# A minibinder for a Nitrospirota protein tyrosine phosphatase

The target is a protein tyrosine phosphatase from Nitrospirota.

Target sequence: MNGAFDQWRYRSLVNRQAFPSPVRAILVVCKGNICRSPLAEAYLKHQVEKHGLPIVIESAGLDTSFGKTAHPLAQLVGTQGGLLLSQHATQQLHKEQVERADMILVMEWRQRRRMLKLYPQAKQKVFLLRQFYDQSVREVADPYSGTLEDFQTCFAMIKQACDVLVMQMLSSGKQR

Starting binder sequence: MRRRSRSERRREDYLLAFAVQVEVYLKEKGGFSEKDLKEAIKIARKEAKDYGFDFSASEAEKMLKRRLKQ

Co-folded model of the target and the binder:
Amino acid sequence: MNGAFDQWRYRSLVNRQAFPSPVRAILVVCKGNICRSPLAEAYLKHQVEKHGLPIVIESAGLDTSFGKTAHPLAQLVGTQGGLLLSQHATQQLHKEQVERADMILVMEWRQRRRMLKLYPQAKQKVFLLRQFYDQSVREVADPYSGTLEDFQTCFAMIKQACDVLVMQMLSSGKQR
Amino acid sequence: MRRRSRSERRREDYLLAFAVQVEVYLKEKGGFSEKDLKEAIKIARKEAKDYGFDFSASEAEKMLKRRLKQ
Repeated sequence: MNGAFDQWRYRSLVNRQAFPSPVRAILVVCKGNICRSPLAEAYLKHQVEKHGLPIVIESAGLDTSFGKTAHPLAQLVGTQGGLLLSQHATQQLHKEQVERADMILVMEWRQRRRMLKLYPQAKQKVFLLRQFYDQSVREVADPYSGTLEDFQTCFAMIKQACDVLVMQMLSSGKQR
Repeated sequence: MRRRSRSERRREDYLLAFAVQVEVYLKEKGGFSEKDLKEAIKIARKEAKDYGFDFSASEAEKMLKRRLKQ
């Protein structure tokens, strides 16, 4: 069953990867850099500012071009959540972004596999965004062809995972 | 009255999305003339075509005026 298999994979992943400490740079990656990673980037920027964390947040796409705006429904749900994505410009993932990141967050298992194929040296710092959330659902599905409701669900899933991630970063800093 | 199709719901969602984008643009200018409104709608209609939606200027103006009135 997919749910049980995903839980087993999650536990294996957590047991094998150390949480980086300190985290100063986070790179969020999805396919197009127009829906999921712009929302995650904007939300994480808001959260790190709110908690006084000196963390740089960037986003990029595995299959995109430079300079496109965020998806209109991503912009709409962002605006509804108090986040402006109007200044987002897409960028293709490249080596320098990977190298400067302390943590790289992807949306799907196949994106993780592709990241490790392209950048095998980044293995220890590539995580699924939702692996930090306690629920069994580990992927954030691409809402591109969906309705506003699909984008709202996508954003809720992103926020849930980002909240847990930020709390873990705060806890790791306190343990020093 | 039949339920709206997924395509009809998406079209309405996109019209709302572009109206909100125009609203944000005009708010950032700190006020707007009729010329500003028409230019913002022109930009939004161009972007909508990239997503497969061909909203008329009348449609966009009507939606935006409803939102600005609120």

All structures here are computed, and every verdict on binding is a prediction from a modelled interface, not a measurement.

## Helices 1 and 2 of the binder

Q: The first mutant carries p.Leu16Ser, p.Glu28Gln and p.Glu47Asp. In the binder, Leu16 rests on target Leu76, Glu28 grazes target Leu84 and Ser86, and Glu47 has no steady partner. Is this a stronger binder?

A: No, it is predicted to be weaker, so the parent sequence stays. Asp47 and Tyr51 gain hydrogen bonds to target Thr69, and Gln21 gains one to target Gln75, but Ser16 hardly reaches Leu76. The lost hydrophobic contact may outweigh the new bonds.

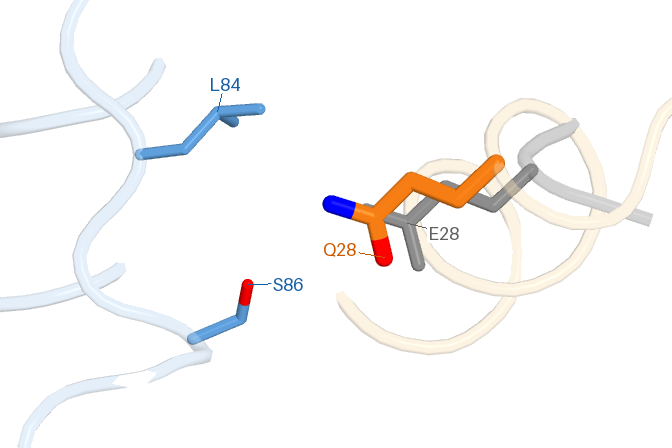
Binder p.Glu28Gln near target Leu84 and Ser86, with the old side chain gray, the new one orange and target residues blue. Dashes in these pictures mark polar contacts in a single prediction; only those that persist from model to model count as bonds in the text.

Q: Binder Arg10 hydrogen-bonds to the backbone of target Ser145 and Gly146. Tyr14 and Tyr51 both lie against target His71 and Pro72. Would p.Arg10Ile, p.Tyr14Glu and p.Tyr51Asn give a firmer hold?

A: No, the predicted hold is far less firm, and no reliable pose emerges. Losing arginine's hydrogen-bond donors and both aromatic rings probably strips away too much of the interface.

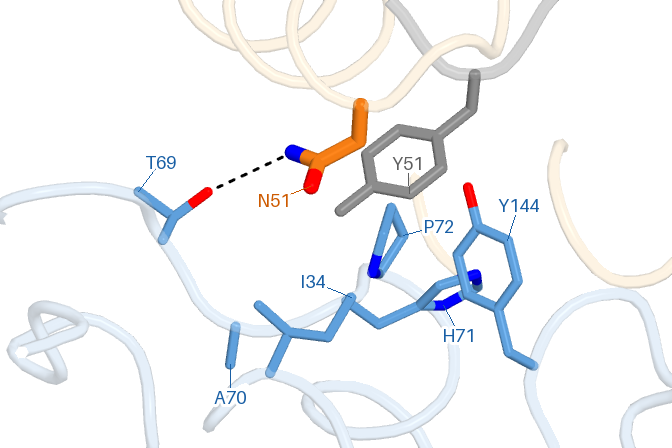
Binder p.Tyr51Asn with target His71, Pro72 and Tyr144.

Q: Binder Arg9 brushes target Thr147, Val24 brushes target Thr79 and Leu84, and Tyr51 sits on target His71, Pro72 and Tyr144. What do p.Arg9Glu, p.Val24Phe and p.Tyr51Gln do to the interaction?

A: They loosen it greatly in the model, leaving the binder's placement uncertain. Of the old residues, Tyr51 makes the most substantial contact, so its ring is a plausible loss.

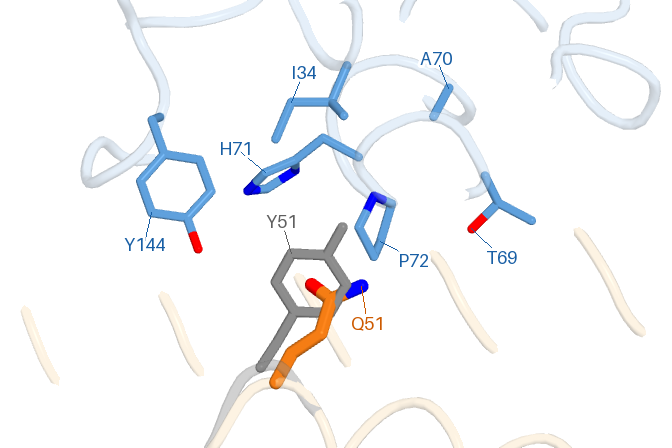
Binder p.Tyr51Gln with target His71, Pro72 and Tyr144.

Q: With p.Arg9Phe, p.Leu16Lys and p.Val24Leu, which replace the light contacts at binder positions 9 and 24 and the leucine on target Leu76, is binding tightened or loosened?

A: Much loosened, by the look of the prediction. The new residues keep the same neighbours, but Arg6 loses its hydrogen bond to target Ser145 and Gln21 leaves target Gln75. A charge beside hydrophobic Leu76 may be costly.

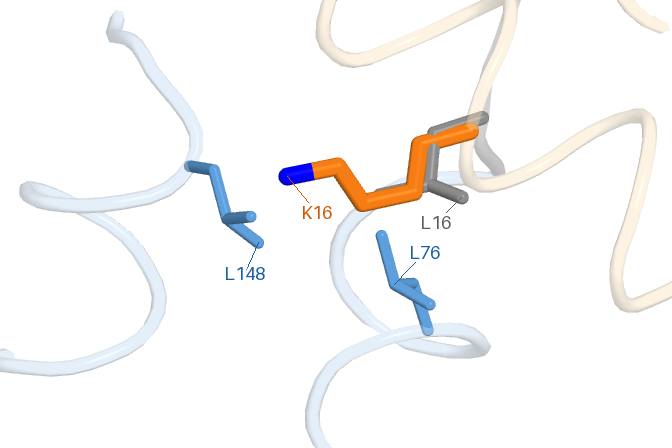
Binder p.Leu16Lys with target Leu76 and Leu148.

## Around target Pro72

Q: Binder Tyr14, Ala17 and Phe18 all touch target Pro72, and Ala17 also meets target Leu76. Do p.Tyr14Arg, p.Ala17Trp and p.Phe18Trp weaken or strengthen the association?

A: They are predicted to weaken it sharply, with no dependable pose. Alanine's methyl group already reaches the target, so tryptophan probably has no room there.

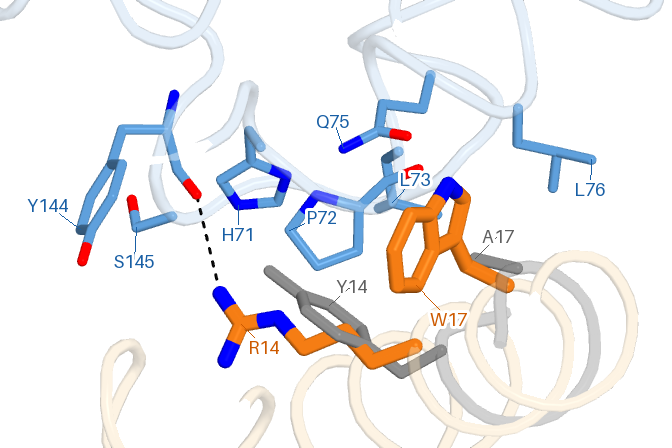
Binder p.Tyr14Arg and p.Ala17Trp with target His71, Pro72, Leu73 and Leu76.

Q: Binder Leu16, Phe18 and Gln21 lean on target Leu76, Pro72 and Gln75, respectively. Gain, loss or no change from p.Leu16Ala, p.Phe18Tyr and p.Gln21Ala?

A: A predicted loss. Tyr18 stays on Pro72, and Tyr51 gains a hydrogen bond to the target Thr69 backbone. Neither alanine keeps a steady contact, which suggests they are too short.

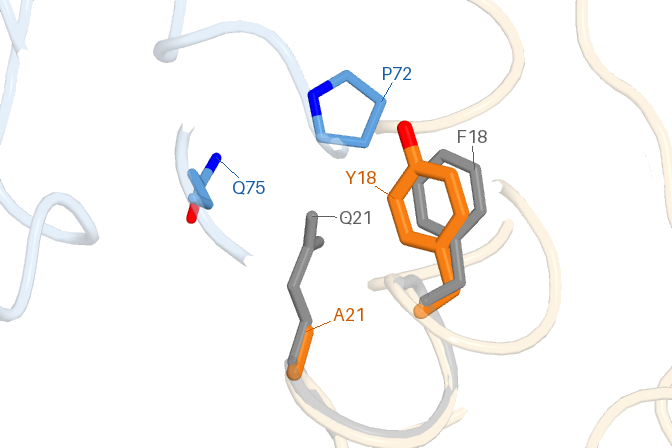
Binder p.Phe18Tyr and p.Gln21Ala with target Pro72 and Gln75.

Q: Is the mutant with p.Phe18Met, p.Gln21Thr and p.Tyr51Asn a stronger binder? It replaces both rings at these positions on target Pro72, and the glutamine on target Gln75.

A: No, it is expected to be far weaker. Met18 loses steady contact and Thr21 only skims Gln75. Asn51 keeps Pro72, which Glu47 now also touches, but gives up target His71 and Tyr144. Flat rings seem to cover this surface better.

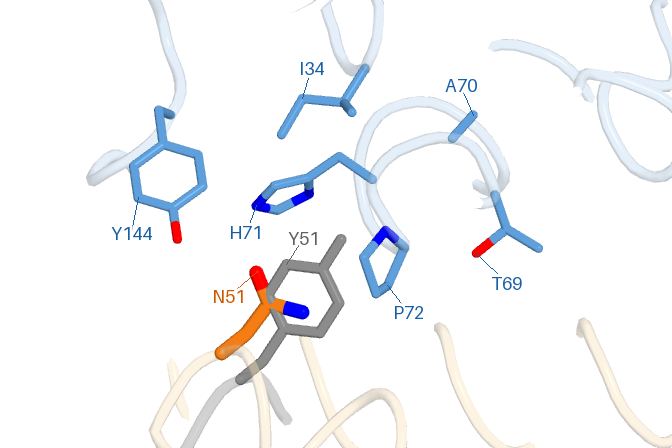
Binder p.Tyr51Asn with target His71, Pro72 and Tyr144.

## Target Ser145 to Leu148 and the neighbouring helix

Q: Binder Asp13 touches target Leu148 and hydrogen-bonds to its backbone. Gln21 meets target Gln75, and Glu28 grazes target Leu84 and Ser86. Would p.Asp13Phe, p.Gln21Tyr and p.Glu28Leu make the binder hold more firmly?

A: No, far less firmly in the prediction, which settles on no clear pose. Phenylalanine cannot replace aspartate's hydrogen bond, and its bulk may add to the cost.

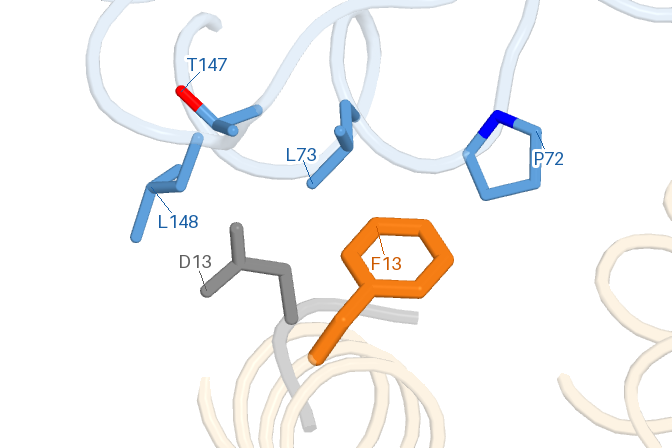
Binder p.Asp13Phe with target Leu73, Thr147 and Leu148.

Q: Binder Arg6 bonds to the target Ser145 backbone, Ala17 meets target Pro72 and Leu76, and Tyr51 covers target His71, Pro72 and Tyr144. What do p.Arg6Asn, p.Ala17Leu and p.Tyr51Phe do to the interaction?

A: They loosen the modelled interaction greatly, and no pose is trustworthy. Leu17 may crowd the target and Asn6 may fall short of it, so the missing hydroxyl at position 51 cannot be singled out.

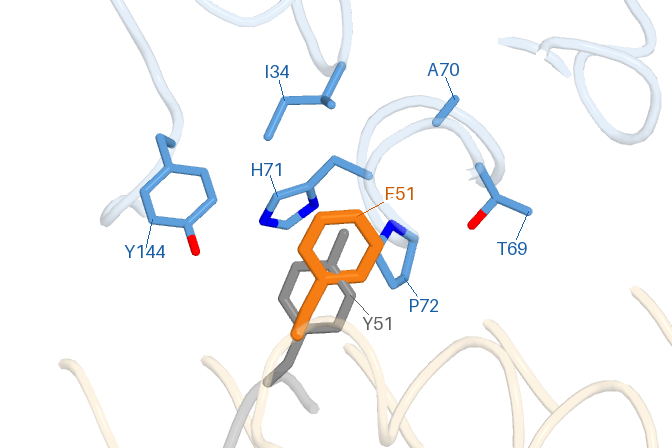
Binder p.Tyr51Phe with target Thr69, His71, Pro72 and Tyr144.

Q: The changes p.Asp13Leu, p.Ala17Asn and p.Gln21Met replace binder residues touching target Leu148, Pro72, Leu76 and Gln75. Is binding tightened or loosened?

A: Predicted binding is much looser, again without a reliable pose. Leucine's side chain cannot bond to the Leu148 backbone, and asparagine likely fits poorly in alanine's small hydrophobic site.

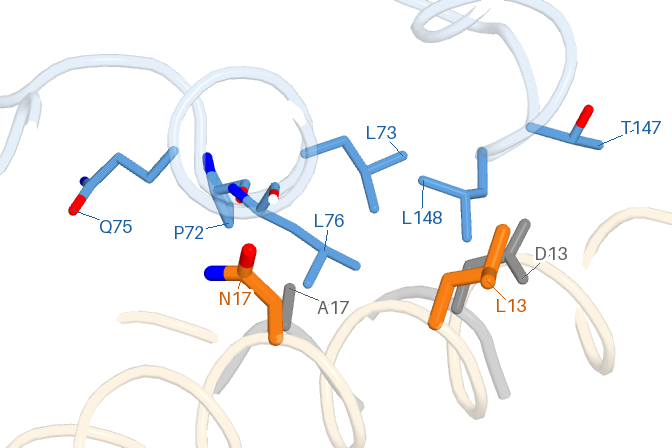
Binder p.Ala17Asn and p.Asp13Leu, laid onto the parent sequence's pose, with target Pro72, Leu76 and Leu148.

Q: Binder Asp13 bonds to target Leu148, Leu16 and Val20 share target Leu76, and Val20 also touches target Thr79. Do p.Asp13Asn, p.Leu16Ala and p.Val20Leu weaken or strengthen the association?

A: They weaken it greatly in the model. Leu20 keeps valine's partners, but Ala16 loses Leu76, and Asn13 touches Leu148 without the hydrogen bond. Arg6 and Arg10 also lose their bonds to the target loop, hinting that aspartate helps position this end of the helix.

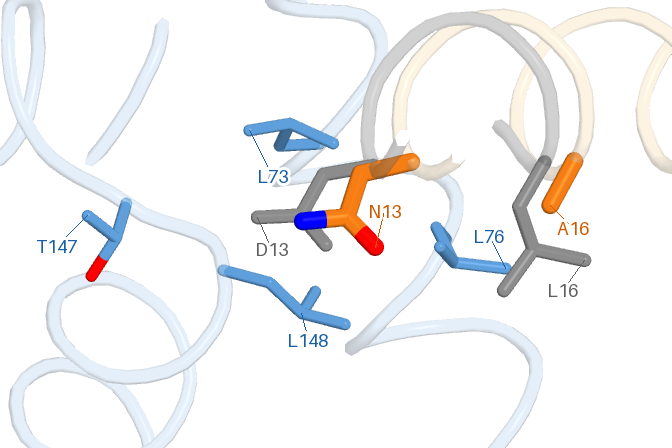
Binder p.Asp13Asn and p.Leu16Ala with target Leu76 and Leu148.

Q: Binder Arg6 and Asp13 bond to the backbone of target Ser145 and Leu148, respectively, and Gln21 rests on target Gln75. Gain, loss or no change from p.Arg6Ile, p.Asp13Ser and p.Gln21Asp?

A: A large predicted loss. Ser13 keeps the Leu148 bond and also touches target Leu73 and Thr147, so that bond alone is not enough. Ile6 loses the Ser145 bond and Asp21 scarcely reaches Gln75, and either could contribute.

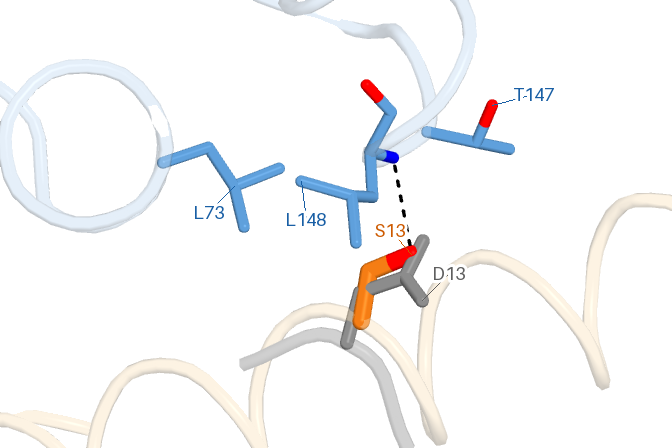
Binder p.Asp13Ser with target Leu73, Thr147 and Leu148.

Q: Binder Arg6 bonds to target Ser145, Phe18 lies on target Pro72, and Lys69 in helix 3 has no steady target contact. Is the mutant with p.Arg6Lys, p.Phe18Tyr and p.Lys69Ala a stronger binder?

A: Yes, it is predicted to be stronger, and it becomes the parent sequence with all three changes. Lys6 and Tyr18 keep the old contacts, while Ala69 stays off the interface. Tyr51 gains contact with target Ala70 and hydrogen bonds to the backbone of target Thr69 and His71, though Gln21 leaves target Gln75. Conserving chemistry may let the binder seat better, but no single change can take the credit.

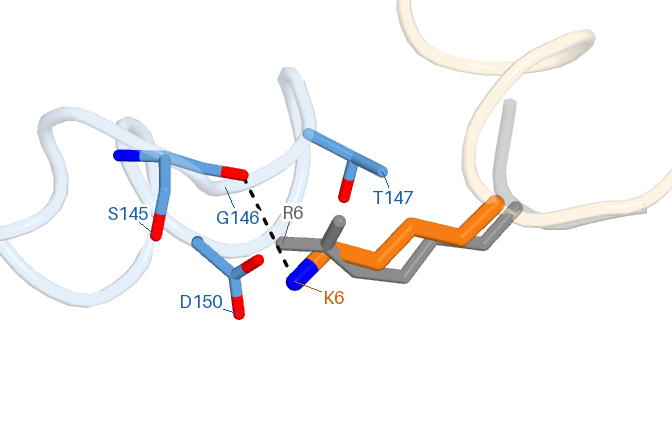
Binder p.Arg6Lys with target Ser145, Gly146, Thr147 and Asp150.

## The middle of binder helix 1

Q: In this parent sequence, Asp13 touches target Leu73 and bonds to target Leu148, Tyr18 covers target Pro72, and Val20 meets target Leu76 and Thr79. Would p.Asp13Tyr, p.Tyr18Leu and p.Val20Tyr give a firmer hold?

A: No, the computed hold is far less firm and the pose is unresolved. Large rings at positions 13 and 20 probably crowd the interface, while Pro72 loses an aromatic partner.

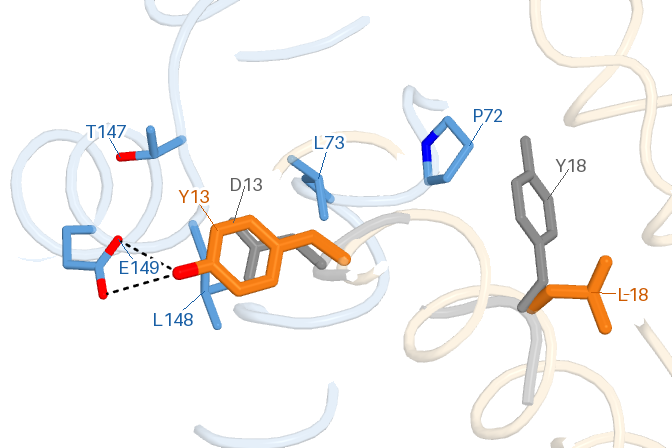
Binder p.Asp13Tyr and p.Tyr18Leu with target Pro72, Leu73 and Leu148.

Q: Binder Tyr14 hydrogen-bonds to target His71 and also touches target Pro72 and Leu73. Leu16 rests on target Leu76, and Ala60 in helix 3 has no steady target contact. What do p.Tyr14Met, p.Leu16Gln and p.Ala60Ile do to the interaction?

A: They are predicted to tighten it, and all three enter the parent sequence. Met14 keeps tyrosine's neighbours without the hydrogen bond, Gln16 still reaches Leu76, and Ile60 stays off the target. Gln21 returns to target Gln75, while Arg10 leaves target Thr147 and Tyr51 loses its Thr69 bond and Ala70 contact. Uncharged side chains with enough reach seem to suit positions 14 and 16, but the contacts do not explain the gain.

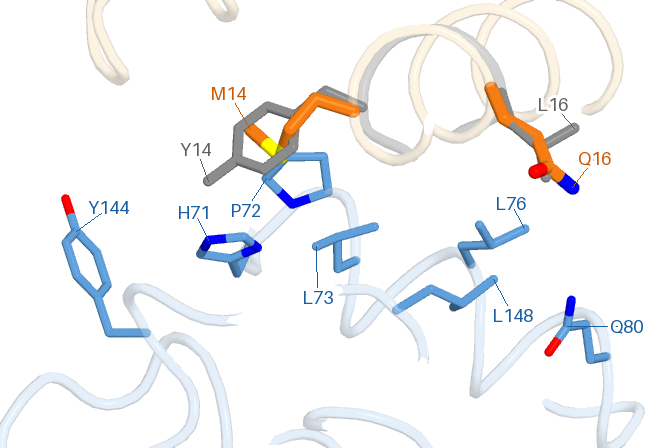
Binder p.Tyr14Met and p.Leu16Gln with target His71, Pro72, Leu73 and Leu76.

Q: Binder Asp13 still bonds to target Leu148, Gln16 lies on target Leu76, and Glu28 now hydrogen-bonds to target Ser86. With p.Asp13Leu, p.Gln16Glu and p.Glu28Tyr, is binding tightened or loosened?

A: Greatly loosened, by the look of the model, which finds no convincing pose. The parent sequence stays. Removing both acidic hydrogen-bond partners and placing a charge beside Leu76 are plausible causes.

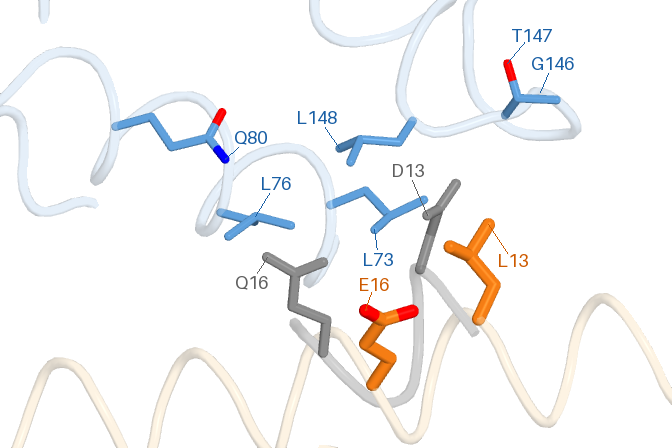
Binder p.Asp13Leu and p.Gln16Glu with target Leu73, Leu76 and Leu148.

## The whole interface

The best design carries p.Arg6Lys, p.Tyr14Met, p.Leu16Gln, p.Phe18Tyr, p.Ala60Ile and p.Lys69Ala. It is predicted to bind far better than the starting sequence, with a confidently modelled interface.

Final binder sequence: MRRRSKSERRREDMLQAYAVQVEVYLKEKGGFSEKDLKEAIKIARKEAKDYGFDFSASEIEKMLKRRLAQ

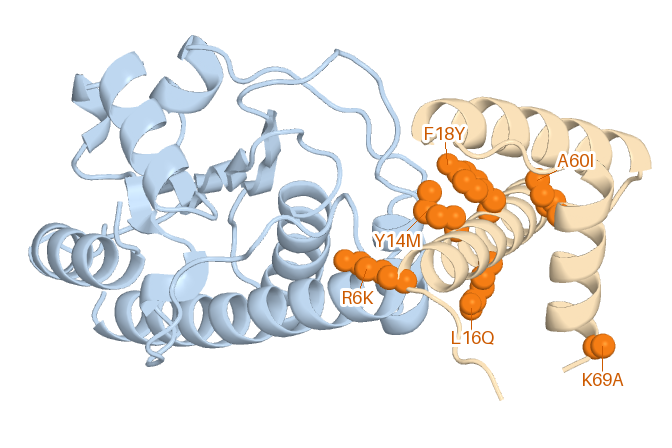
The final complex, with the target pale blue, the binder pale orange and side chains that differ from the start as orange spheres.

Every mutant combines changes, so the preferences at single positions are inferences. At the target loop from Tyr144 to Thr147, the predictions favor long, basic binder residues: Arg10 bonds to the backbone and Lys6 rests on Thr147. They also favor Asp13 against the target Leu148 backbone, since every mutant replacing it fares far worse.

Around target His71, Pro72 and Leu73, the predictions favor uncharged methionine or tyrosine at binder position 14, a small Ala17, tyrosine or phenylalanine at 18, and Tyr51. Along the same target helix, they favor glutamine or leucine at 16 and Val20 against Leu76, with Gln21 long enough to reach Gln75. At the edges, binder Glu28 and Glu47 bond to target Ser86 and Thr69.

The predictions argue against bulk at binder positions 13, 17 and 20, charge at 14 and 16, shorter side chains at 16 and 21, and removing the rings at 18 and 51.